# A minibinder against a Mangrovibacterium four helix bundle protein

The target, a four helix bundle protein from Mangrovibacterium: MTTPDQINFRNEMKIRLRTFVLDLLKMTEQIPYSQESKTLKAQLIRSGSSVYANYRAACRARSRNEFFAKLSIVVEEADETEMWLDLLILSEISNNDQTKRLHNESLEILKIMATARKNSN

The starting binder, 63 residues long: MRRFFSRRSYFRFRRRIERVIRALESSNSSSSKDSDDSGSSSGKRRKLLRILELLLEEIEAAL

In silico complex, binder last:
């Protein structure tokens, strides 16, 4: 029961999430190496990549229950991604404009995904 | 608009934060460092650990 508007939204969202992951990779590449930055980078990239991967899986769901379950994972990983970006900024390990922009984007992604999950229940 | 959405999310964040703390402490323990040398990564490690510990307290208070 996917409408043309829903298909278009999902396609645009996949592009947005892919861009978000690529931008996370670019931003973290610029952080000076340390055990702290390496640890936070690993967590951030894992959770950010998971947002994209699980959203794609949600779009391929074969049942309403599978869609809701995958989207619930997306919301949790988006929430975690926002947290790691917040910690990079608060710790001053990475607090430049690029990092702050990505933090704001993670908040928007989280809001969008939480709303989509609520509407799919 | 930083909000945890469920108790499950709070538990998941706690577990992730605890793993990071363990990783940072294990690296320092491997070096067997007792010094409070804040020259570069050691100072940032202590700051990050303090922030993580405060965040854990906030999460525990919300549970």
């Amino acid at each position: 029961m996917t409408t043309p508007d829903q298909i278009n939204f999902r396609n645009e969202m996949k592009i947005r999430l892919r861009t978000f992951v690529l931008d996370l990779l670019k931003m973290t590449e610029q952080i000076p190496y340390s055990q702290e930055s390496k640890t936070l980078k690993a967590q951030l990239i894992r959770s950010g990549s998971s947002v994209y991967a699980n959203y794609r899986a949600a779009c391929r769901a074969r049942s309403r229950n599978e869609f809701f379950a995958k989207l619930s994972i997306v919301v949790e990983e988006a929430d975690e991604t926002e947290m790691w970006l917040d910690l990079l900024i608060l710790s001053e390990i990475s607090n430049n404009d690029q990092t702050k922009r990505l933090h704001n984007e993670s908040l928007e992604i989280l809001k969008i995904m939480a709303t989509a999950r609520k509407n799919s229940n | 608009m930083r909000r945890f959405f469920s108790r499950r999310s709070y538990f998941r964040f706690r577990r992730r934060i605890e793993r990071v703390i363990r990783a940072l402490e294990s690296s320092n323990s491997s070096s067997s460092k007792d010094s409070d040398d804040s020259g570069s990564s050691s100072g940032k490690r202590r700051k990050l650990l303090r922030i993580l510990e405060l965040l854990l307290e906030e999460i525990e208070a919300a549970l």

The site had an acidic patch, formed by target E76, E77, D79 and E80, beside a hydrophobic stretch around M83, W84, L87 and L90. The binder's N-terminal loop and first helix covered the acids, and that helix ran on toward target Q35 and E36. Its second helix lay along target L87, L90 and S91.

All the structures and outcomes here were computed, and none was tested by experiment. Each trial mutated the best design so far, which we will call the template.

## The loop and the arginines facing the acidic patch

Trial 1 made R2→M in the binder's loop, where the arginine had no steady partner on the target. Predicted affinity was essentially unchanged, and the template stayed. Methionine found no partner either, which probably explained the indifference.

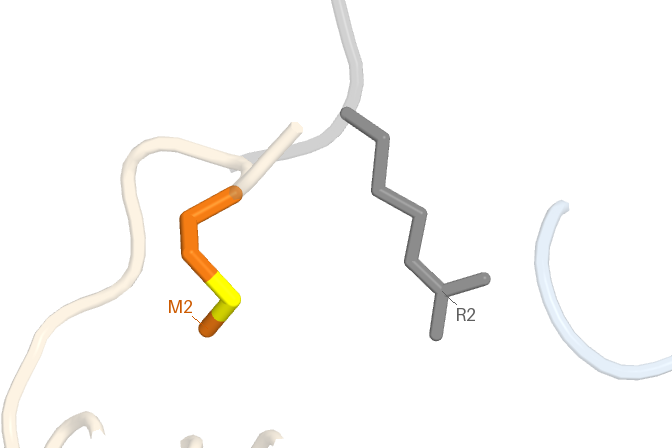
R2→M, with the old binder laid onto the new pose, the old side chain gray and the new orange; target residues, blue in other close-ups, are too distant to appear. In every panel, a dashed line is a polar contact in that particular model; the description keeps to bonds found in a majority of the models.

In trial 2, R16→V replaced a first-helix arginine that paired with target E80 but also sat near the positive target R46. The variant was predicted to bind about as well and was not kept. Valine rested against target W84, while binder R12 lost its salt bridge to target E76. New packing and less repulsion may have offset the lost charge pairing.

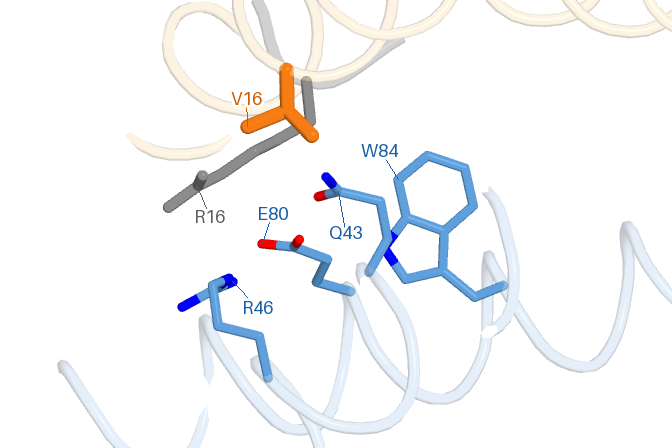
R16→V with target Q43, R46, E80 and W84.

Trial 3 combined R12→Y/R16→Y/I51→M. The arginines had between them bridged to target E76, E77 and E80, and the second-helix isoleucine had leaned on target L90 and S91. The set was computed to be unfavorable and was dropped. The binder could not be placed reliably. Removing positive charge opposite the acids was a plausible cause, though no single mutation could be blamed.

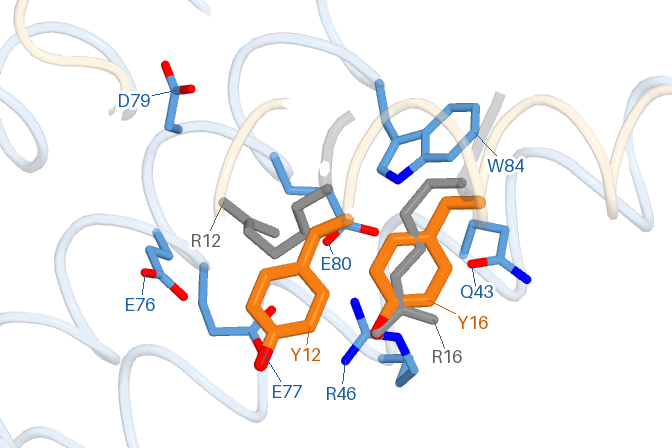
R12→Y/R16→Y with target residues including R46, E76, E77 and E80.

## Along the helices and into the loop

Trial 4 introduced S9→H/A23→I/I51→A. On the first helix, the serine had only grazed target E76 and the alanine target Q35, while binder I51 lay against target L90 and S91. Predicted affinity increased, and this became the template. Histidine packed against target E76, and binder F4 gained contact with target A114. The new isoleucine merely brushed target Q35 and T39, as the new alanine did L87. The gain could not be divided among the mutations.

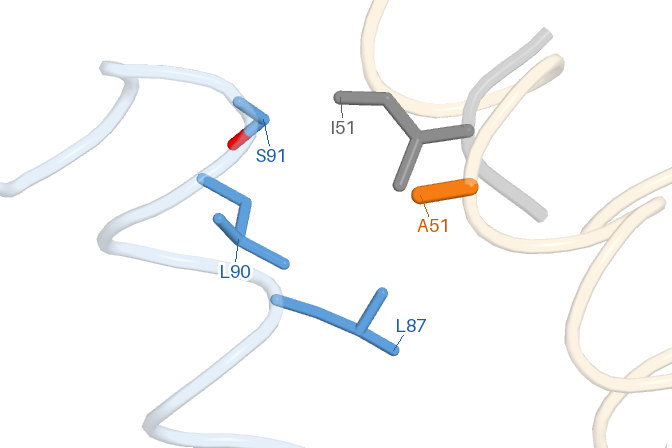
I51→A with target L87, L90 and S91.

Next, trial 5 made V20→L, at a first-helix valine nestled among target T39, Q43 and W84. This conservative mutation was predicted to impair binding, so valine remained. Leucine kept target T39 and W84 but lost Q43, suggesting that the shorter, beta-branched side chain fitted the space better.

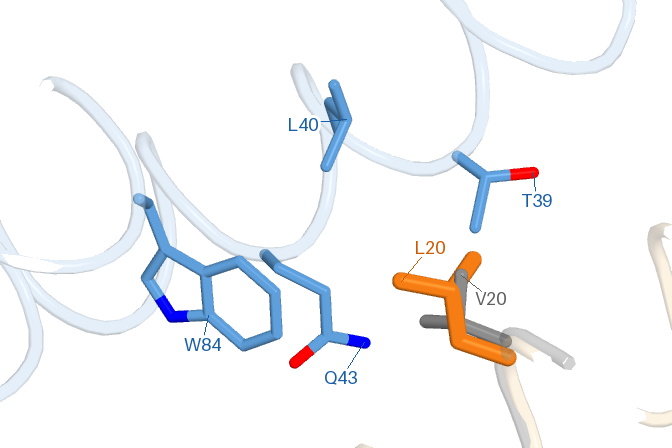
V20→L with target T39, L40, Q43 and W84.

Trial 6, S6→R, changed a loop serine that just reached target E76. Predicted affinity hardly moved, and the template stood. Arginine formed a salt bridge with that glutamate, but binder F4 came away from target L110. An exposed charge pair competes with water, so its benefit may have been small and easily cancelled.

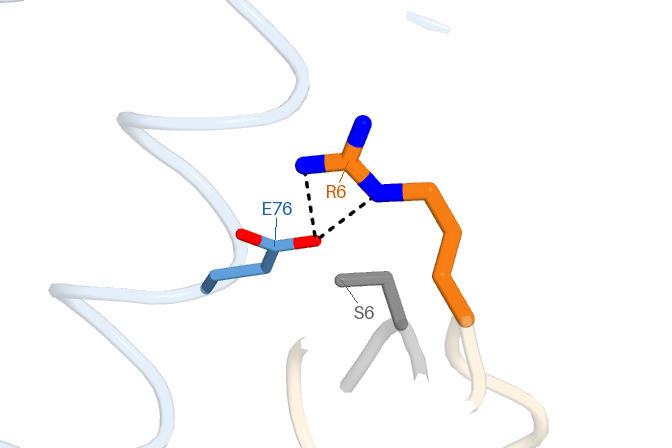
S6→R with target E76.

In trial 7 the mutations were F5→Y/S6→D/I23→K. The loop phenylalanine had lain across target E76, D79 and E80; the serine had skimmed target E76, and the isoleucine target Q35 and T39. The variant was predicted to bind worse and was discarded. Tyrosine scarcely reached target D79, aspartate had no lasting partner, and lysine made the same faint contacts as isoleucine. Binder F4 also left target L110 and A114. Adding an acid near the acidic patch might have helped displace the loop.

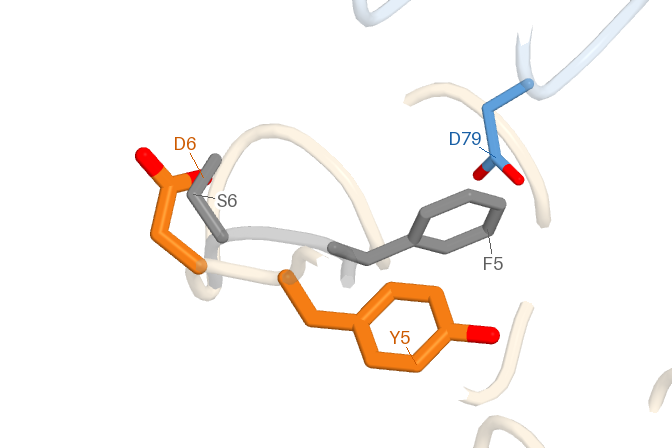
F5→Y/S6→D with target D79, the old binder laid onto the new pose.

Trial 8 altered the first helix with R16→E/I23→L/L24→N. The arginine had bridged to target E80 and lain against R46, the isoleucine had brushed target Q35 and T39, and the leucine had packed against target Q35 and E36. Predicted affinity decreased sharply, and the set was rejected. No dependable pose emerged. A glutamate facing target E80 could have been repelled, and asparagine could have given up useful packing, but this trial did not separate those effects.

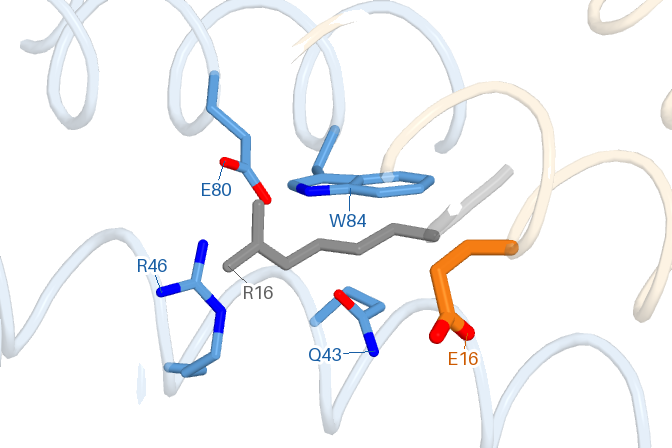
R16→E with target Q43, R46, E80 and W84.

## The second helix and the loop

Trial 9, A51→W, put a large ring where alanine had only just met target L87. It was computed to be unfavorable, so alanine stayed. Tryptophan reached target L90, yet binder F4 lost target L110 and A114, and binder F13 lost target M83. The added bulk may have shifted the binder at the expense of distant contacts.

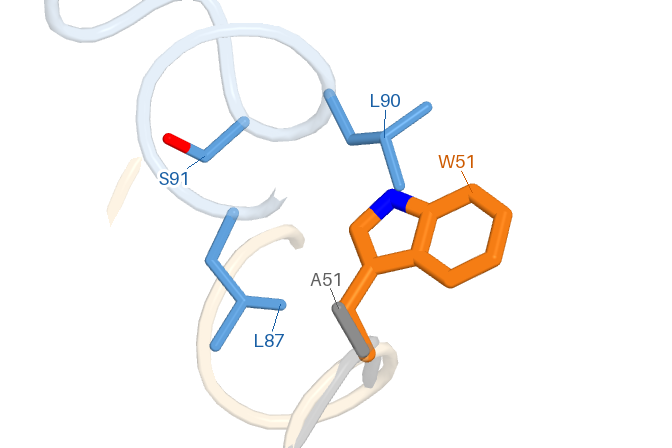
A51→W with target L87, L90 and S91.

Trial 10 brought together F5→Y/I23→S/R45→F. The phenylalanine had covered target E76, D79 and E80, the isoleucine had grazed target Q35 and T39, and the second-helix arginine had paired with target E36. The combination was predicted to impair binding and was set aside. Tyrosine moved to target V75, serine stayed in marginal contact, and the new phenylalanine touched target E36 without a salt bridge. Binder R2 gained a bridge to target D79, but binder F4 lost target L110 and A114. The losses probably outweighed that gain.

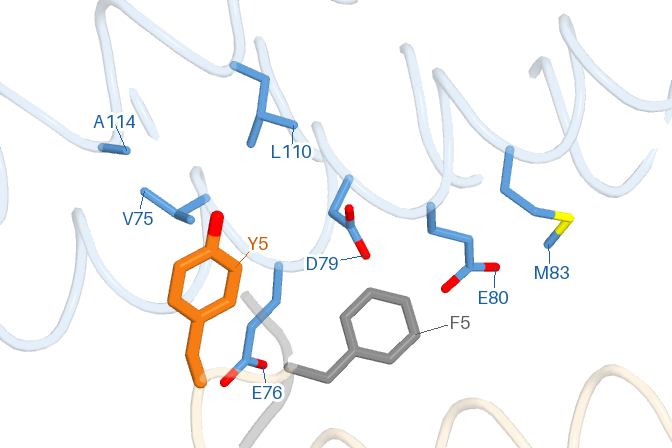
F5→Y with target residues including V75, D79, L110 and A114.

Trial 11 made F5→R alone, replacing the ring that lay over target E76, D79 and E80. This variant was predicted to bind better and became the template. Arginine formed a salt bridge with target D79, as did binder R2. Binder F4 traded target A114 for packing on D79 and a backbone hydrogen bond to target R117. A positive side chain apparently suited this acidic surface better than an aromatic one.

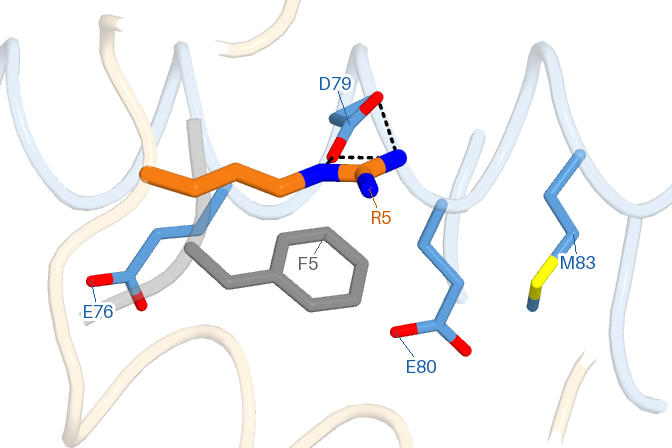
F5→R with target E76, D79, E80 and M83.

## Helix packing at target Q35 and L87

In trial 12, L24→G removed the first-helix side chain that rested on target Q35 and E36. The mutation was computed to be strongly unfavorable, and leucine was retained. The pose became too uncertain to read. Glycine offers no side chain for packing and tends to destabilize helices; the similar result with asparagine in trial 8 was consistent with a need for leucine's bulk or helix preference.

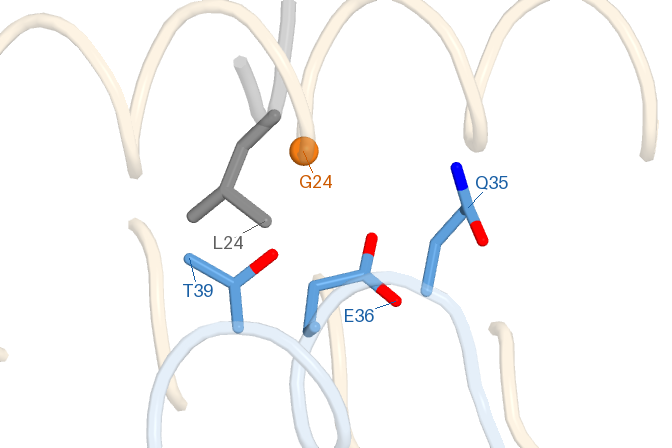
L24→G with target Q35, E36 and T39.

Trial 13 made A51→L, at the alanine lightly touching target L87. Predicted affinity decreased, leaving the template as it was. Leucine packed against target L90 and S91, but binder R2 lost a salt bridge to target E82, and binder F4 its hydrogen bond to target R117. As with tryptophan, a larger residue seemed to gain local contact while disturbing the loop.

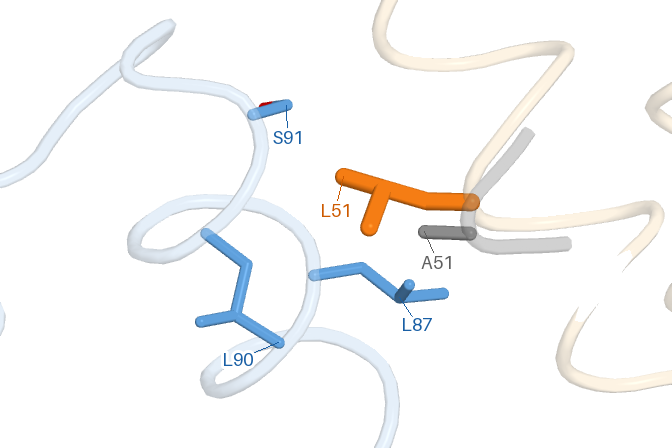
A51→L with target L87, L90 and S91.

## Around target D79

Trial 14, R5→S, exchanged the loop arginine that paired with target D79. The variant was predicted to bind far worse and was dropped. Serine only grazed target E76. Binder R3 picked up a bridge to target D79, but binder R2 lost its bridges to target D79 and E82, and binder H9 its hydrogen bond to target D79. The arginine had probably organized a wider polar network.

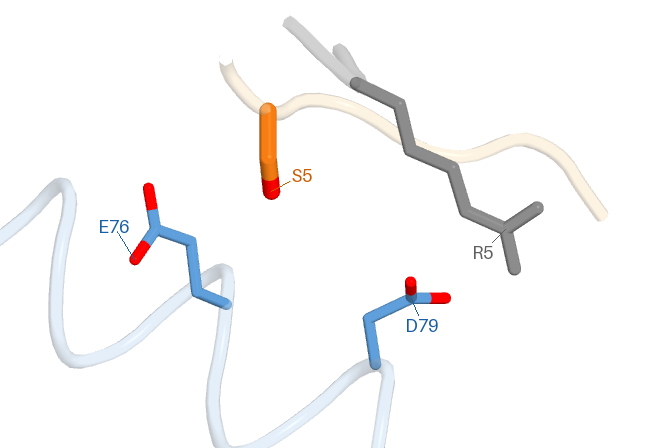
R5→S with target E76 and D79.

Trial 15 tested F4→Y. This loop ring had packed against target V75, D79 and L110, with a backbone hydrogen bond to target R117. The mutation was computed to be roughly neutral, and phenylalanine stayed. Tyrosine preserved those contacts and added a hydrogen bond to target D79, which perhaps only repaid the cost of taking its hydroxyl out of water.

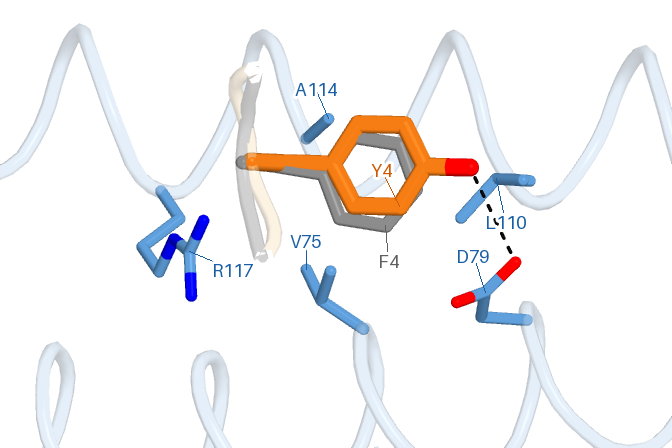
F4→Y with target V75, D79, L110, A114 and R117.

In trial 16, F13→M replaced a first-helix ring lying on target D79, E80 and M83. It was predicted to improve binding and was carried forward. Methionine made only slight contact with target D79 and M83; binder L55 gained packing on target L87, while binder H9 lost packing on target D79. A slimmer side chain may have let the helices settle, but the contacts did not clearly explain the gain.

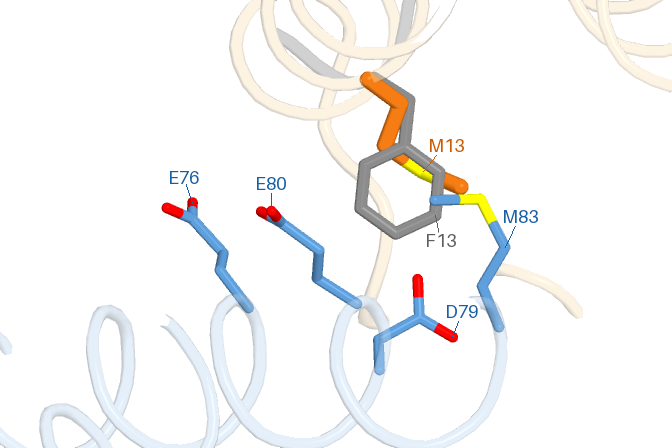
F13→M with target E76, D79, E80 and M83.

## The whole interface

The best design came from trial 16 and carried F5→R/S9→H/F13→M/A23→I/I51→A. It was predicted to bind far better than the start, with a confidently modelled interface.

Its sequence: MRRFRSRRHYFRMRRRIERVIRILESSNSSSSKDSDDSGSSSGKRRKLLRALELLLEEIEAAL

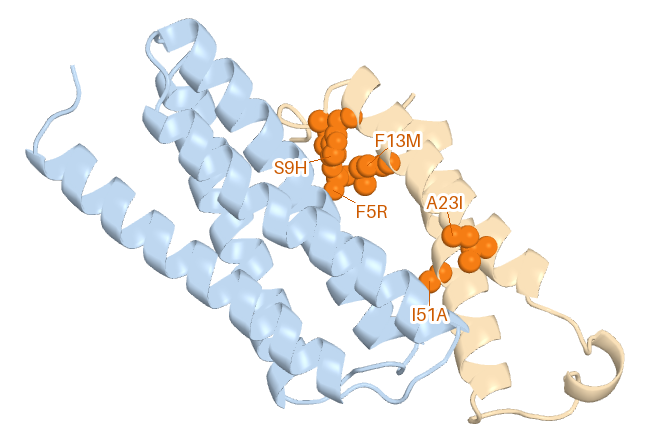
The final complex, with the target pale blue, the binder pale orange and side chains that differ from the start as orange spheres.

So what did this target want? At the acidic patch, the predictions favored positive charge, most clearly binder R5 opposite target D79. Binder R8, R12 and R16 paired with the neighboring glutamates, although valine could stand in at position 16. Nearby, the favored binder had an aromatic ring at 4, histidine at 9 (never tested alone), and methionine in preference to phenylalanine at 13.

Along the binder's helices, the predictions favored valine at 20, leucine at 24 and a small alanine at 51. Binder I17, L48, L52 and L55 covered the hydrophobic stretch, while binder R45 and K47 paired with target E36 and E92, though none of these was mutated on its own.

The predictions argued against serine at binder position 5, glycine at 24, extra bulk at 20 or 51 and, less certainly, acids facing the acidic patch. A new local contact often brought no predicted gain, particularly when the loop lost contacts elsewhere.